Side-chain changes in a minibinder against a Paenibacillus JAB1/MPN/MOV34 protein

The starting design was a 72-residue helical minibinder that laid its first and third helices against a largely nonpolar patch on the target, a JAB1/MPN/MOV34 metalloenzyme domain-containing protein from Paenibacillus. All structures and binding effects described here were computational predictions, with no experimental measurements behind them.

Target sequence: MTELHVHDEEIWLDAACAHGLAEQLFLHRPYEACGVLRGNAAAGGMRIETLIPIRNVAPDPLHRFVLDPQAWVQQCLNPLGLLGIFHTHPHTVPAPSEEDLRQLPLFGDLLRIYLISSPDQSGSSILTQAYFIERSAAGDFHLRPARLRMA

Starting binder sequence: MDYEKILDEIEEEFDKLGGGAQPRKVYRKILEMEGPTDEEMQRVIIELLKEVVKEKRERRRRRRRDDDEEEE

In silico complex, binder last:
Amino acid sequence: MTELHVHDEEIWLDAACAHGLAEQLFLHRPYEACGVLRGNAAAGGMRIETLIPIRNVAPDPLHRFVLDPQAWVQQCLNPLGLLGIFHTHPHTVPAPSEEDLRQLPLFGDLLRIYLISSPDQSGSSILTQAYFIERSAAGDFHLRPARLRMA
Amino acid sequence: MDYEKILDEIEEEFDKLGGGAQPRKVYRKILEMEGPTDEEMQRVIIELLKEVVKEKRERRRRRRRDDDEEEE
């Protein structure tokens, strides 16, 4: 095993935010829910402390999300503490769809973290996958799986 | 969609940061556009947002350097 760089950060999720993700998933299904994640970046990791839901205004909310643009811009205008976005997959695994990947350029220069939540196998709780948003050498954005820890 | 309101908010924030001419050039291009698509407006908004975020992050770095220097 190669030694990890000091810049390989873990993502810590406060319990209130994990509950918030579950609430968003189960209250809005079958539609995707979405919003932003705020917190702190420190040595050794990033900590998600606040989950802020934003209305999904996609024309097809069963299969996509579009953050309400006014709410999204207002969050970006306060960039300190703005870490990432989340959205939910009520019926599929918490992995990015092709459409999720196509939308990455909207977020990639502004945000570091991308969370996707789905129902777990029981259907009564959630399964969340975390990703870092990264730009390749060619300039395209992609999602790199990240270690998600409960704080 | 009320893009004019969104652009006004971004310009006001940029002016508070002592912004230069580059964001105003982009803002003027938006004002000269006739019938821009939502995609075109989103791209311009993202470019302006990048400049605001860059400046806010740079201001934070300057404040940290000033705090590390013994001034008071």

From the binder's first helix, Ile6, Ile10 and Glu13 ran along the target helix carrying Gln70, Val73 and Leu77. From the third, Leu49 sat against the target's Val73, Cys76 and Leu77, while Ile46 reached its Leu106 and Lys50 formed a salt bridge with its Asp109. Further along, binder residues Val53, Lys56 and Arg60 met the target loop holding Pro79 and Leu80. Each trial changed one binder residue in the reference, meaning the best design up to that point.

The first trial, Val53→Phe, was computed to be unfavorable. The valine had fitted against the target's Pro79 and Leu110, and with phenylalanine the binder could not be placed reliably. A rigid ring may have been too bulky for that space.

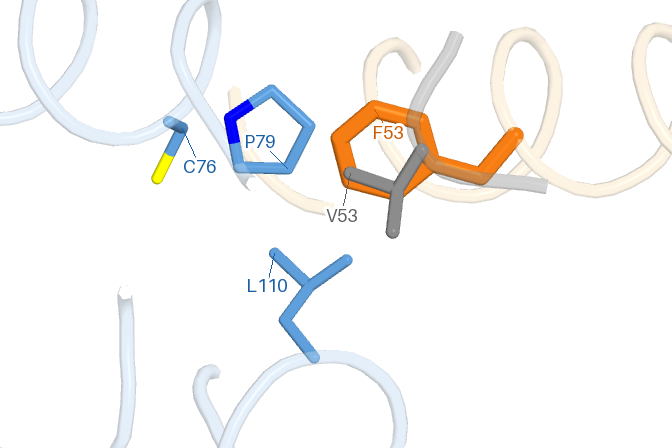
Val53→Phe near target Cys76, Pro79 and Leu110, with the old side chain in gray, the new one in orange and target residues in blue. Only one of the repeated predictions is pictured each time, with dashes for its possible hydrogen bonds; the description keeps to bonds found in a majority of the models.

Ile10→Met, in the first helix, scored below the reference. Isoleucine had rested on the target's Val73, whereas methionine left the binding position uncertain. Both are hydrophobic, so the compact, branched shape probably mattered.

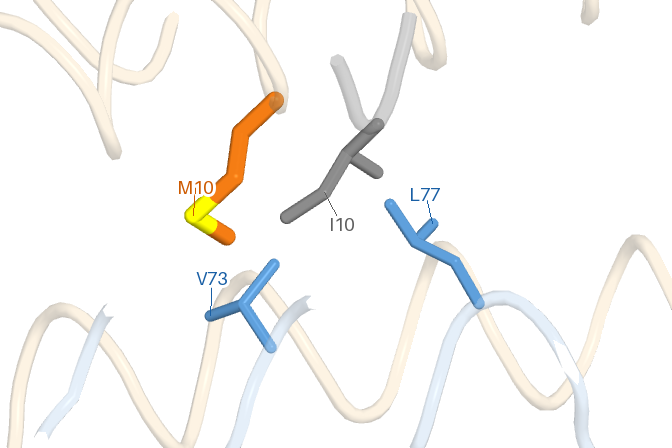
Ile10→Met beside target Val73 and Leu77.

Met1→Tyr was predicted to be tolerated, with no real gain. The terminal methionine had no consistent partner, and tyrosine reached the target's Val57 and Pro69. Meanwhile the binder's Arg57 lost its hydrogen bond to the backbone of target Leu110, which may have offset the new packing. The change was not kept.

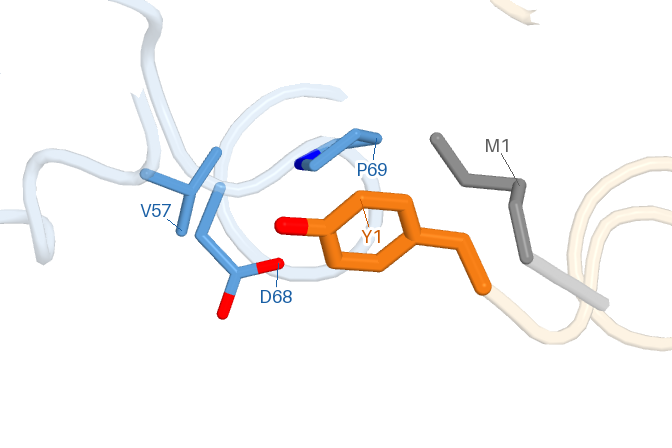
Met1→Tyr with target Val57, Asp68 and Pro69.

Gln42→Met, in the third helix, was predicted to stabilize the complex. Glutamine had only grazed the target's Leu106, but methionine settled against its Pro69. Replacing a polar amide with a flexible, nonpolar chain of similar length plausibly suited the proline ring. This design became the reference.

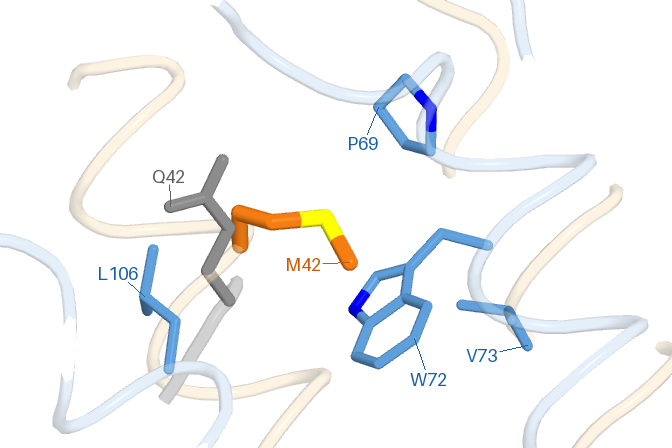
Gln42→Met among target Pro69, Trp72, Val73 and Leu106.

With Leu49→Met, predicted affinity was lower. Leucine had occupied the middle of the patch, against target Val73, Cys76 and Leu77, and the variant gave no dependable arrangement. A more mobile chain may have filled the site less snugly in this background.

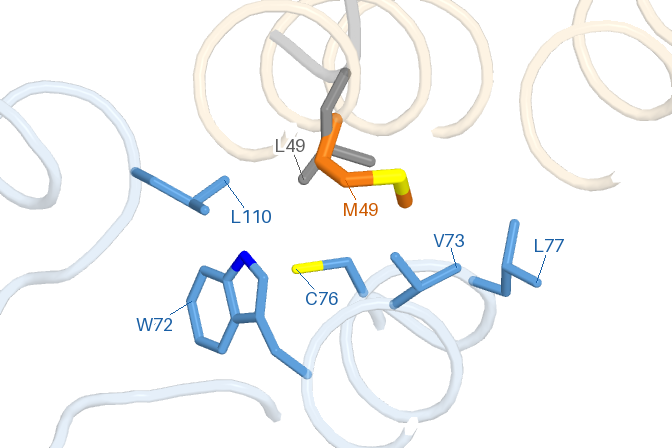
Leu49→Met with target Trp72, Val73, Cys76, Leu77 and Leu110.

Leu49→Phe was computed to be strongly unfavorable. Leucine's fit on the same target residues gave way to an uncertain placement, suggesting that this central site had little room for an aromatic ring.

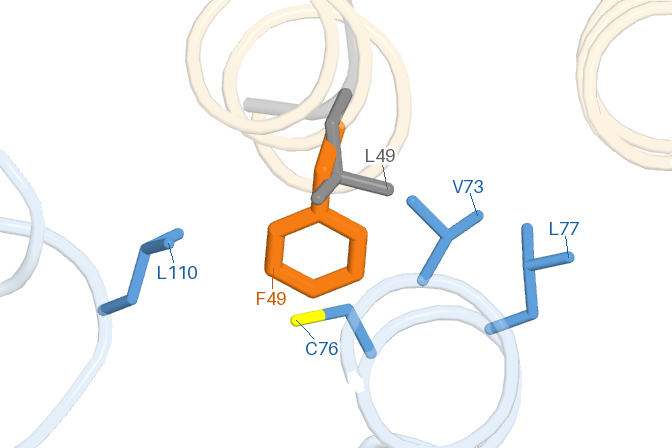
Leu49→Phe facing target Val73, Cys76, Leu77 and Leu110.

In the first helix, Ile6→Phe was predicted to be damaging. Isoleucine lay across the target's Pro69, Gln70 and Val73 in the reference, and no trustworthy complex emerged with phenylalanine. Hydrophobicity alone was apparently not enough there.

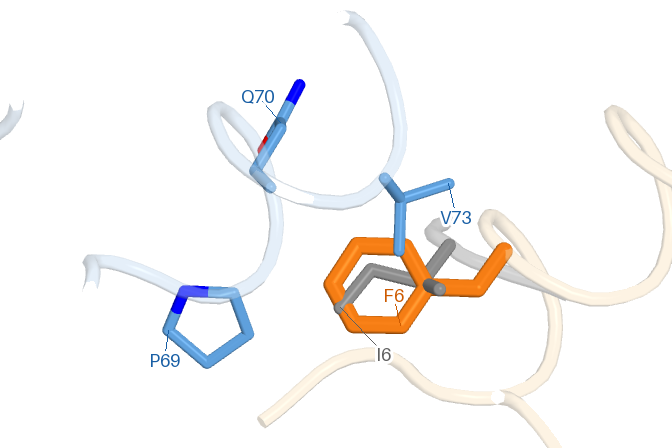
Ile6→Phe near target Pro69, Gln70 and Val73.

Val53→Met scored about level with the reference. Methionine kept valine's contacts with target Pro79 and Leu110, perhaps because it could bend where phenylalanine could not. It brought no new partner, and valine stayed.

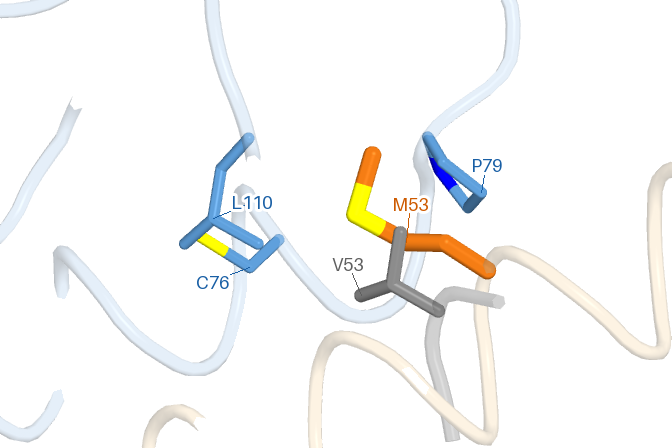
Val53→Met beside target Cys76, Pro79 and Leu110.

Lys56→Tyr was predicted to destabilize the complex severely. The lysine, on the third helix, had leaned on the target's Leu77 and Pro79, presumably through the hydrocarbon part of its chain. Tyrosine yielded no well-defined docking, possibly because its ring could not follow the same path.

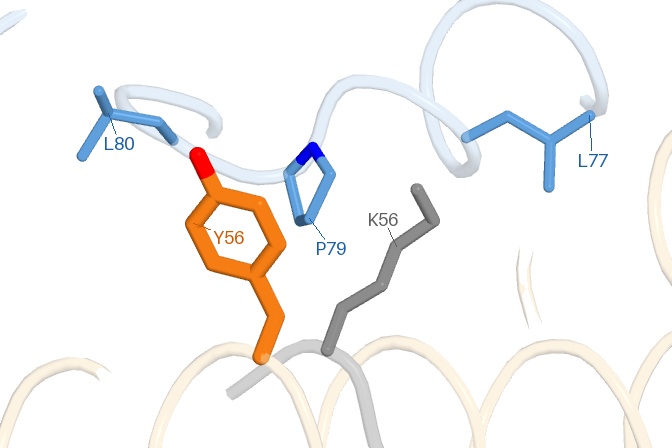
Lys56→Tyr with target Leu77, Pro79 and Leu80.

Lys56→Arg also scored far below the reference. The positive charge was preserved, yet lysine's packing against target Leu77 and Pro79 was again replaced by an unresolved placement. Both substitutions hinted that a slender side chain mattered, though the contacts did not explain so large a penalty.

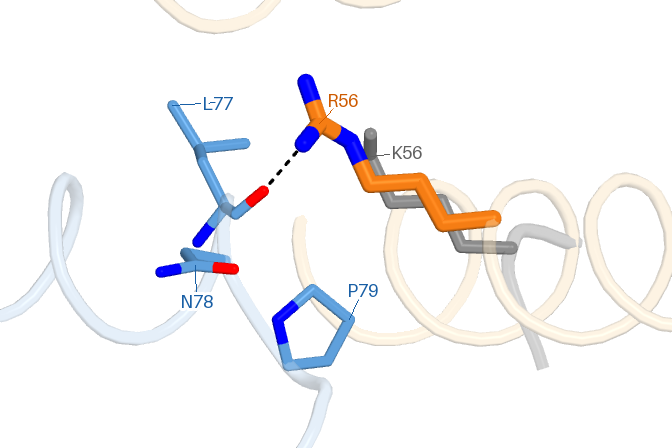
Lys56→Arg next to target Leu77, Asn78 and Pro79.

Val52→Tyr, also on the third helix, was predicted to be advantageous. Both side chains touched the target's Leu77, but the broader ring may have covered it more fully. The binder's Lys50 also gained a hydrogen bond to the backbone of target Pro105. Tyr52 joined Met42 in the reference.

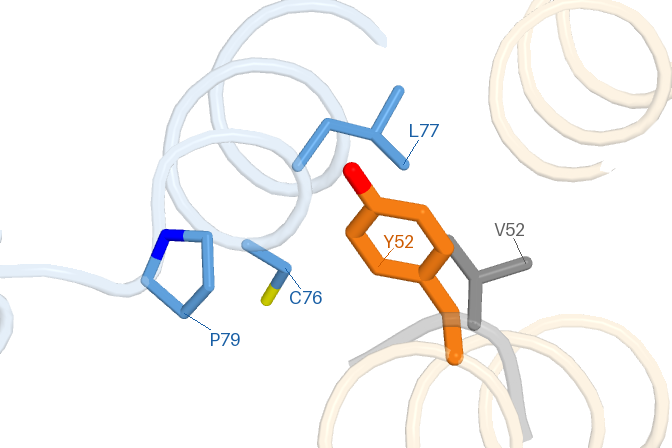
Val52→Tyr near target Cys76, Leu77 and Pro79.

For Met42→Ile, predicted affinity was much lower. Methionine had extended to the target's Pro69, and isoleucine left the complex poorly defined. Being shorter and branched near the backbone, it probably lacked the reach, so the earlier gain seemed to need length as well as nonpolar character.

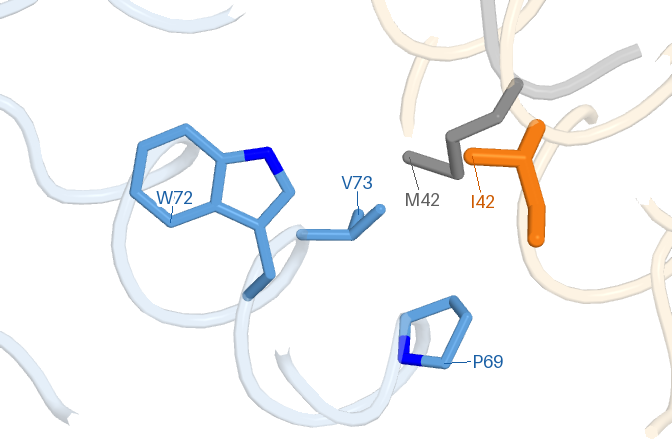
Met42→Ile with target Pro69, Trp72 and Val73.

Leu49→Trp was predicted to be very damaging. Where leucine had nestled against target Val73, Cys76 and Leu77, tryptophan produced no credible fit. As with phenylalanine, crowding was the likely cause.

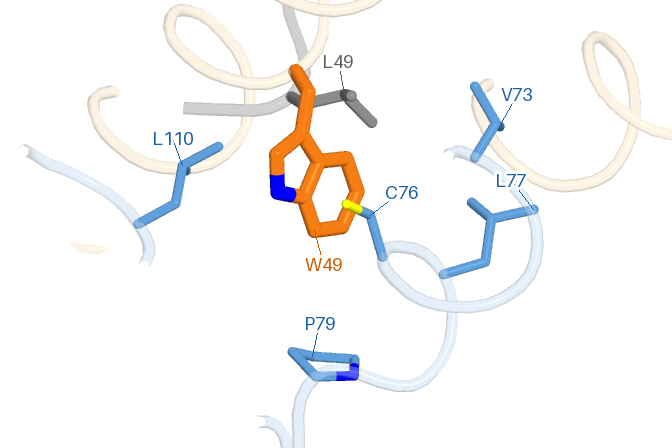
Leu49→Trp among target Val73, Cys76, Leu77, Pro79 and Leu110.

Tyr52→Glu was computed to be highly unfavorable. It exchanged the ring lying on target Leu77 for a carboxylate, and the binder no longer had a clear position. Valine and tyrosine had both offered nonpolar surface to that leucine, which a charged group would do poorly.

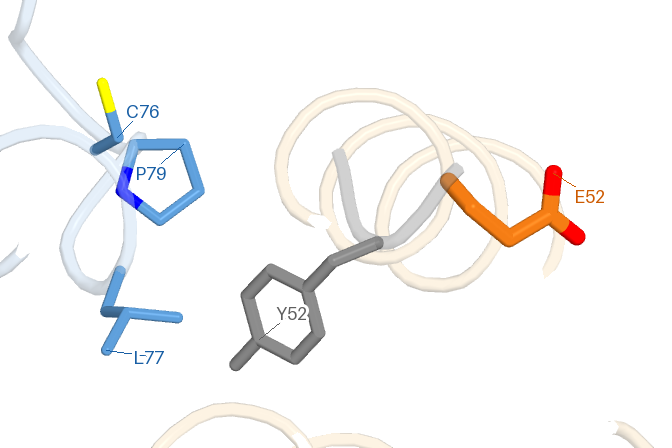
Tyr52→Glu, overlaid on the earlier design's pose, with target Cys76, Leu77 and Pro79.

Ile6→Lys scored far below the reference. Isoleucine's seat on target Pro69, Gln70 and Val73 had no reliable counterpart in the variant. Bringing a charge against this mostly nonpolar surface probably added a cost to the loss of shape.

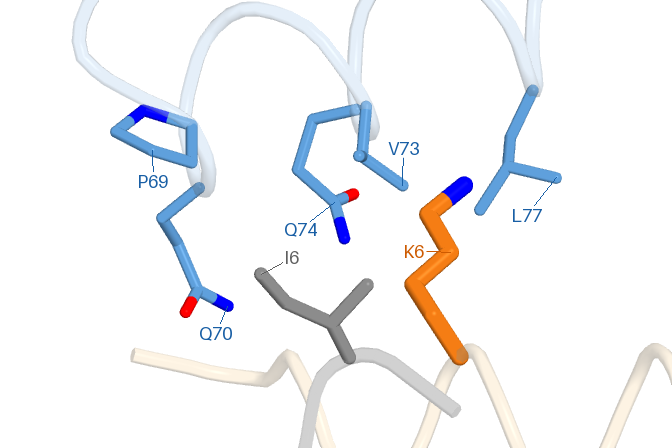
Ile6→Lys, overlaid on the earlier design's pose, with target Pro69, Gln70, Val73, Gln74 and Leu77.

Leu49→Met, tried again with Tyr52 present, was predicted to be roughly neutral. Methionine retained target Val73 and Cys76 but let go of Leu77. The binder's Arg43 gained contact with target Leu106, and its Lys56 formed a hydrogen bond to the Leu77 backbone. Against that, binder Ile6 left Val73 and the Lys50 salt bridge to target Asp109 broke. Tyr52's cover of Leu77 may have made the change easier to absorb than before, but Leu49 was retained.

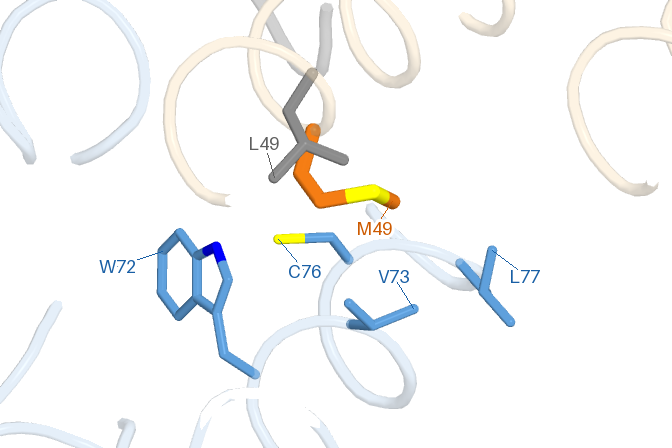
Leu49→Met in the Tyr52 background, with target Trp72, Val73, Cys76 and Leu77.

Glu9→Met, in the first helix, was computed to be strongly favorable. Glutamate had hydrogen-bonded to the target's Gln74, whereas methionine lay along both Gln70 and Gln74. Glutamines offer methylene groups as well as amides, and covering them without having to desolvate a charge may have outweighed the lost bond. The binder's Lys5 also picked up target Gln70, and its Arg43 reached Pro105. Binder Lys50 gave up its hydrogen bond to the Pro105 backbone, and Val53 lost touch with target Leu110. The change was kept.

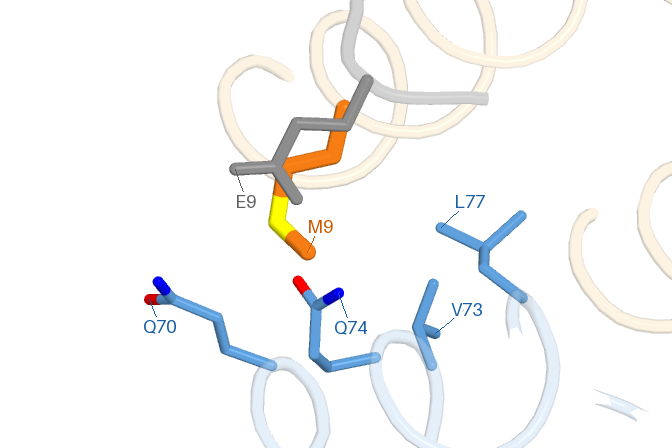
Glu9→Met beside target Gln70, Val73, Gln74 and Leu77.

That last design was the best of the run. It carried Gln42→Met, Val52→Tyr and Glu9→Met, scored far above the starting design, and had a confidently modelled interface.

Final binder sequence: MDYEKILDMIEEEFDKLGGGAQPRKVYRKILEMEGPTDEEMMRVIIELLKEYVKEKRERRRRRRRDDDEEEE

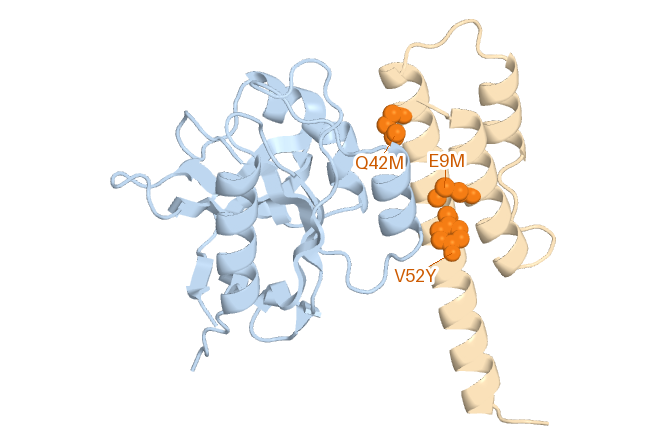
The whole final complex, with the target in pale blue, the binder in pale orange and the side chains that differ from the start as orange spheres.

For this target, the predictions favored close nonpolar cover of the helix running from Pro69 to Leu77. At the center, they preferred branched aliphatic side chains on the binder: Ile6 and Ile10 over target Val73, and Leu49 over Val73, Cys76 and Leu77. Around that core, they favored methionine at binder position 9 along the target's glutamines, methionine at 42 reaching Pro69, and tyrosine at 52 over Leu77. Facing target Pro79, position 53 accepted valine or methionine, and 56 did best as lysine. The binder's Ile46, against target Trp72, Leu106 and Leu110, and its Lys50, paired with Asp109, completed the modelled interface but were never varied. The predictions argued against aromatic rings at binder positions 6, 49, 53 and 56, lysine at 6, glutamate at 52, and even the conservative-looking choices of methionine at 10, isoleucine at 42 and arginine at 56.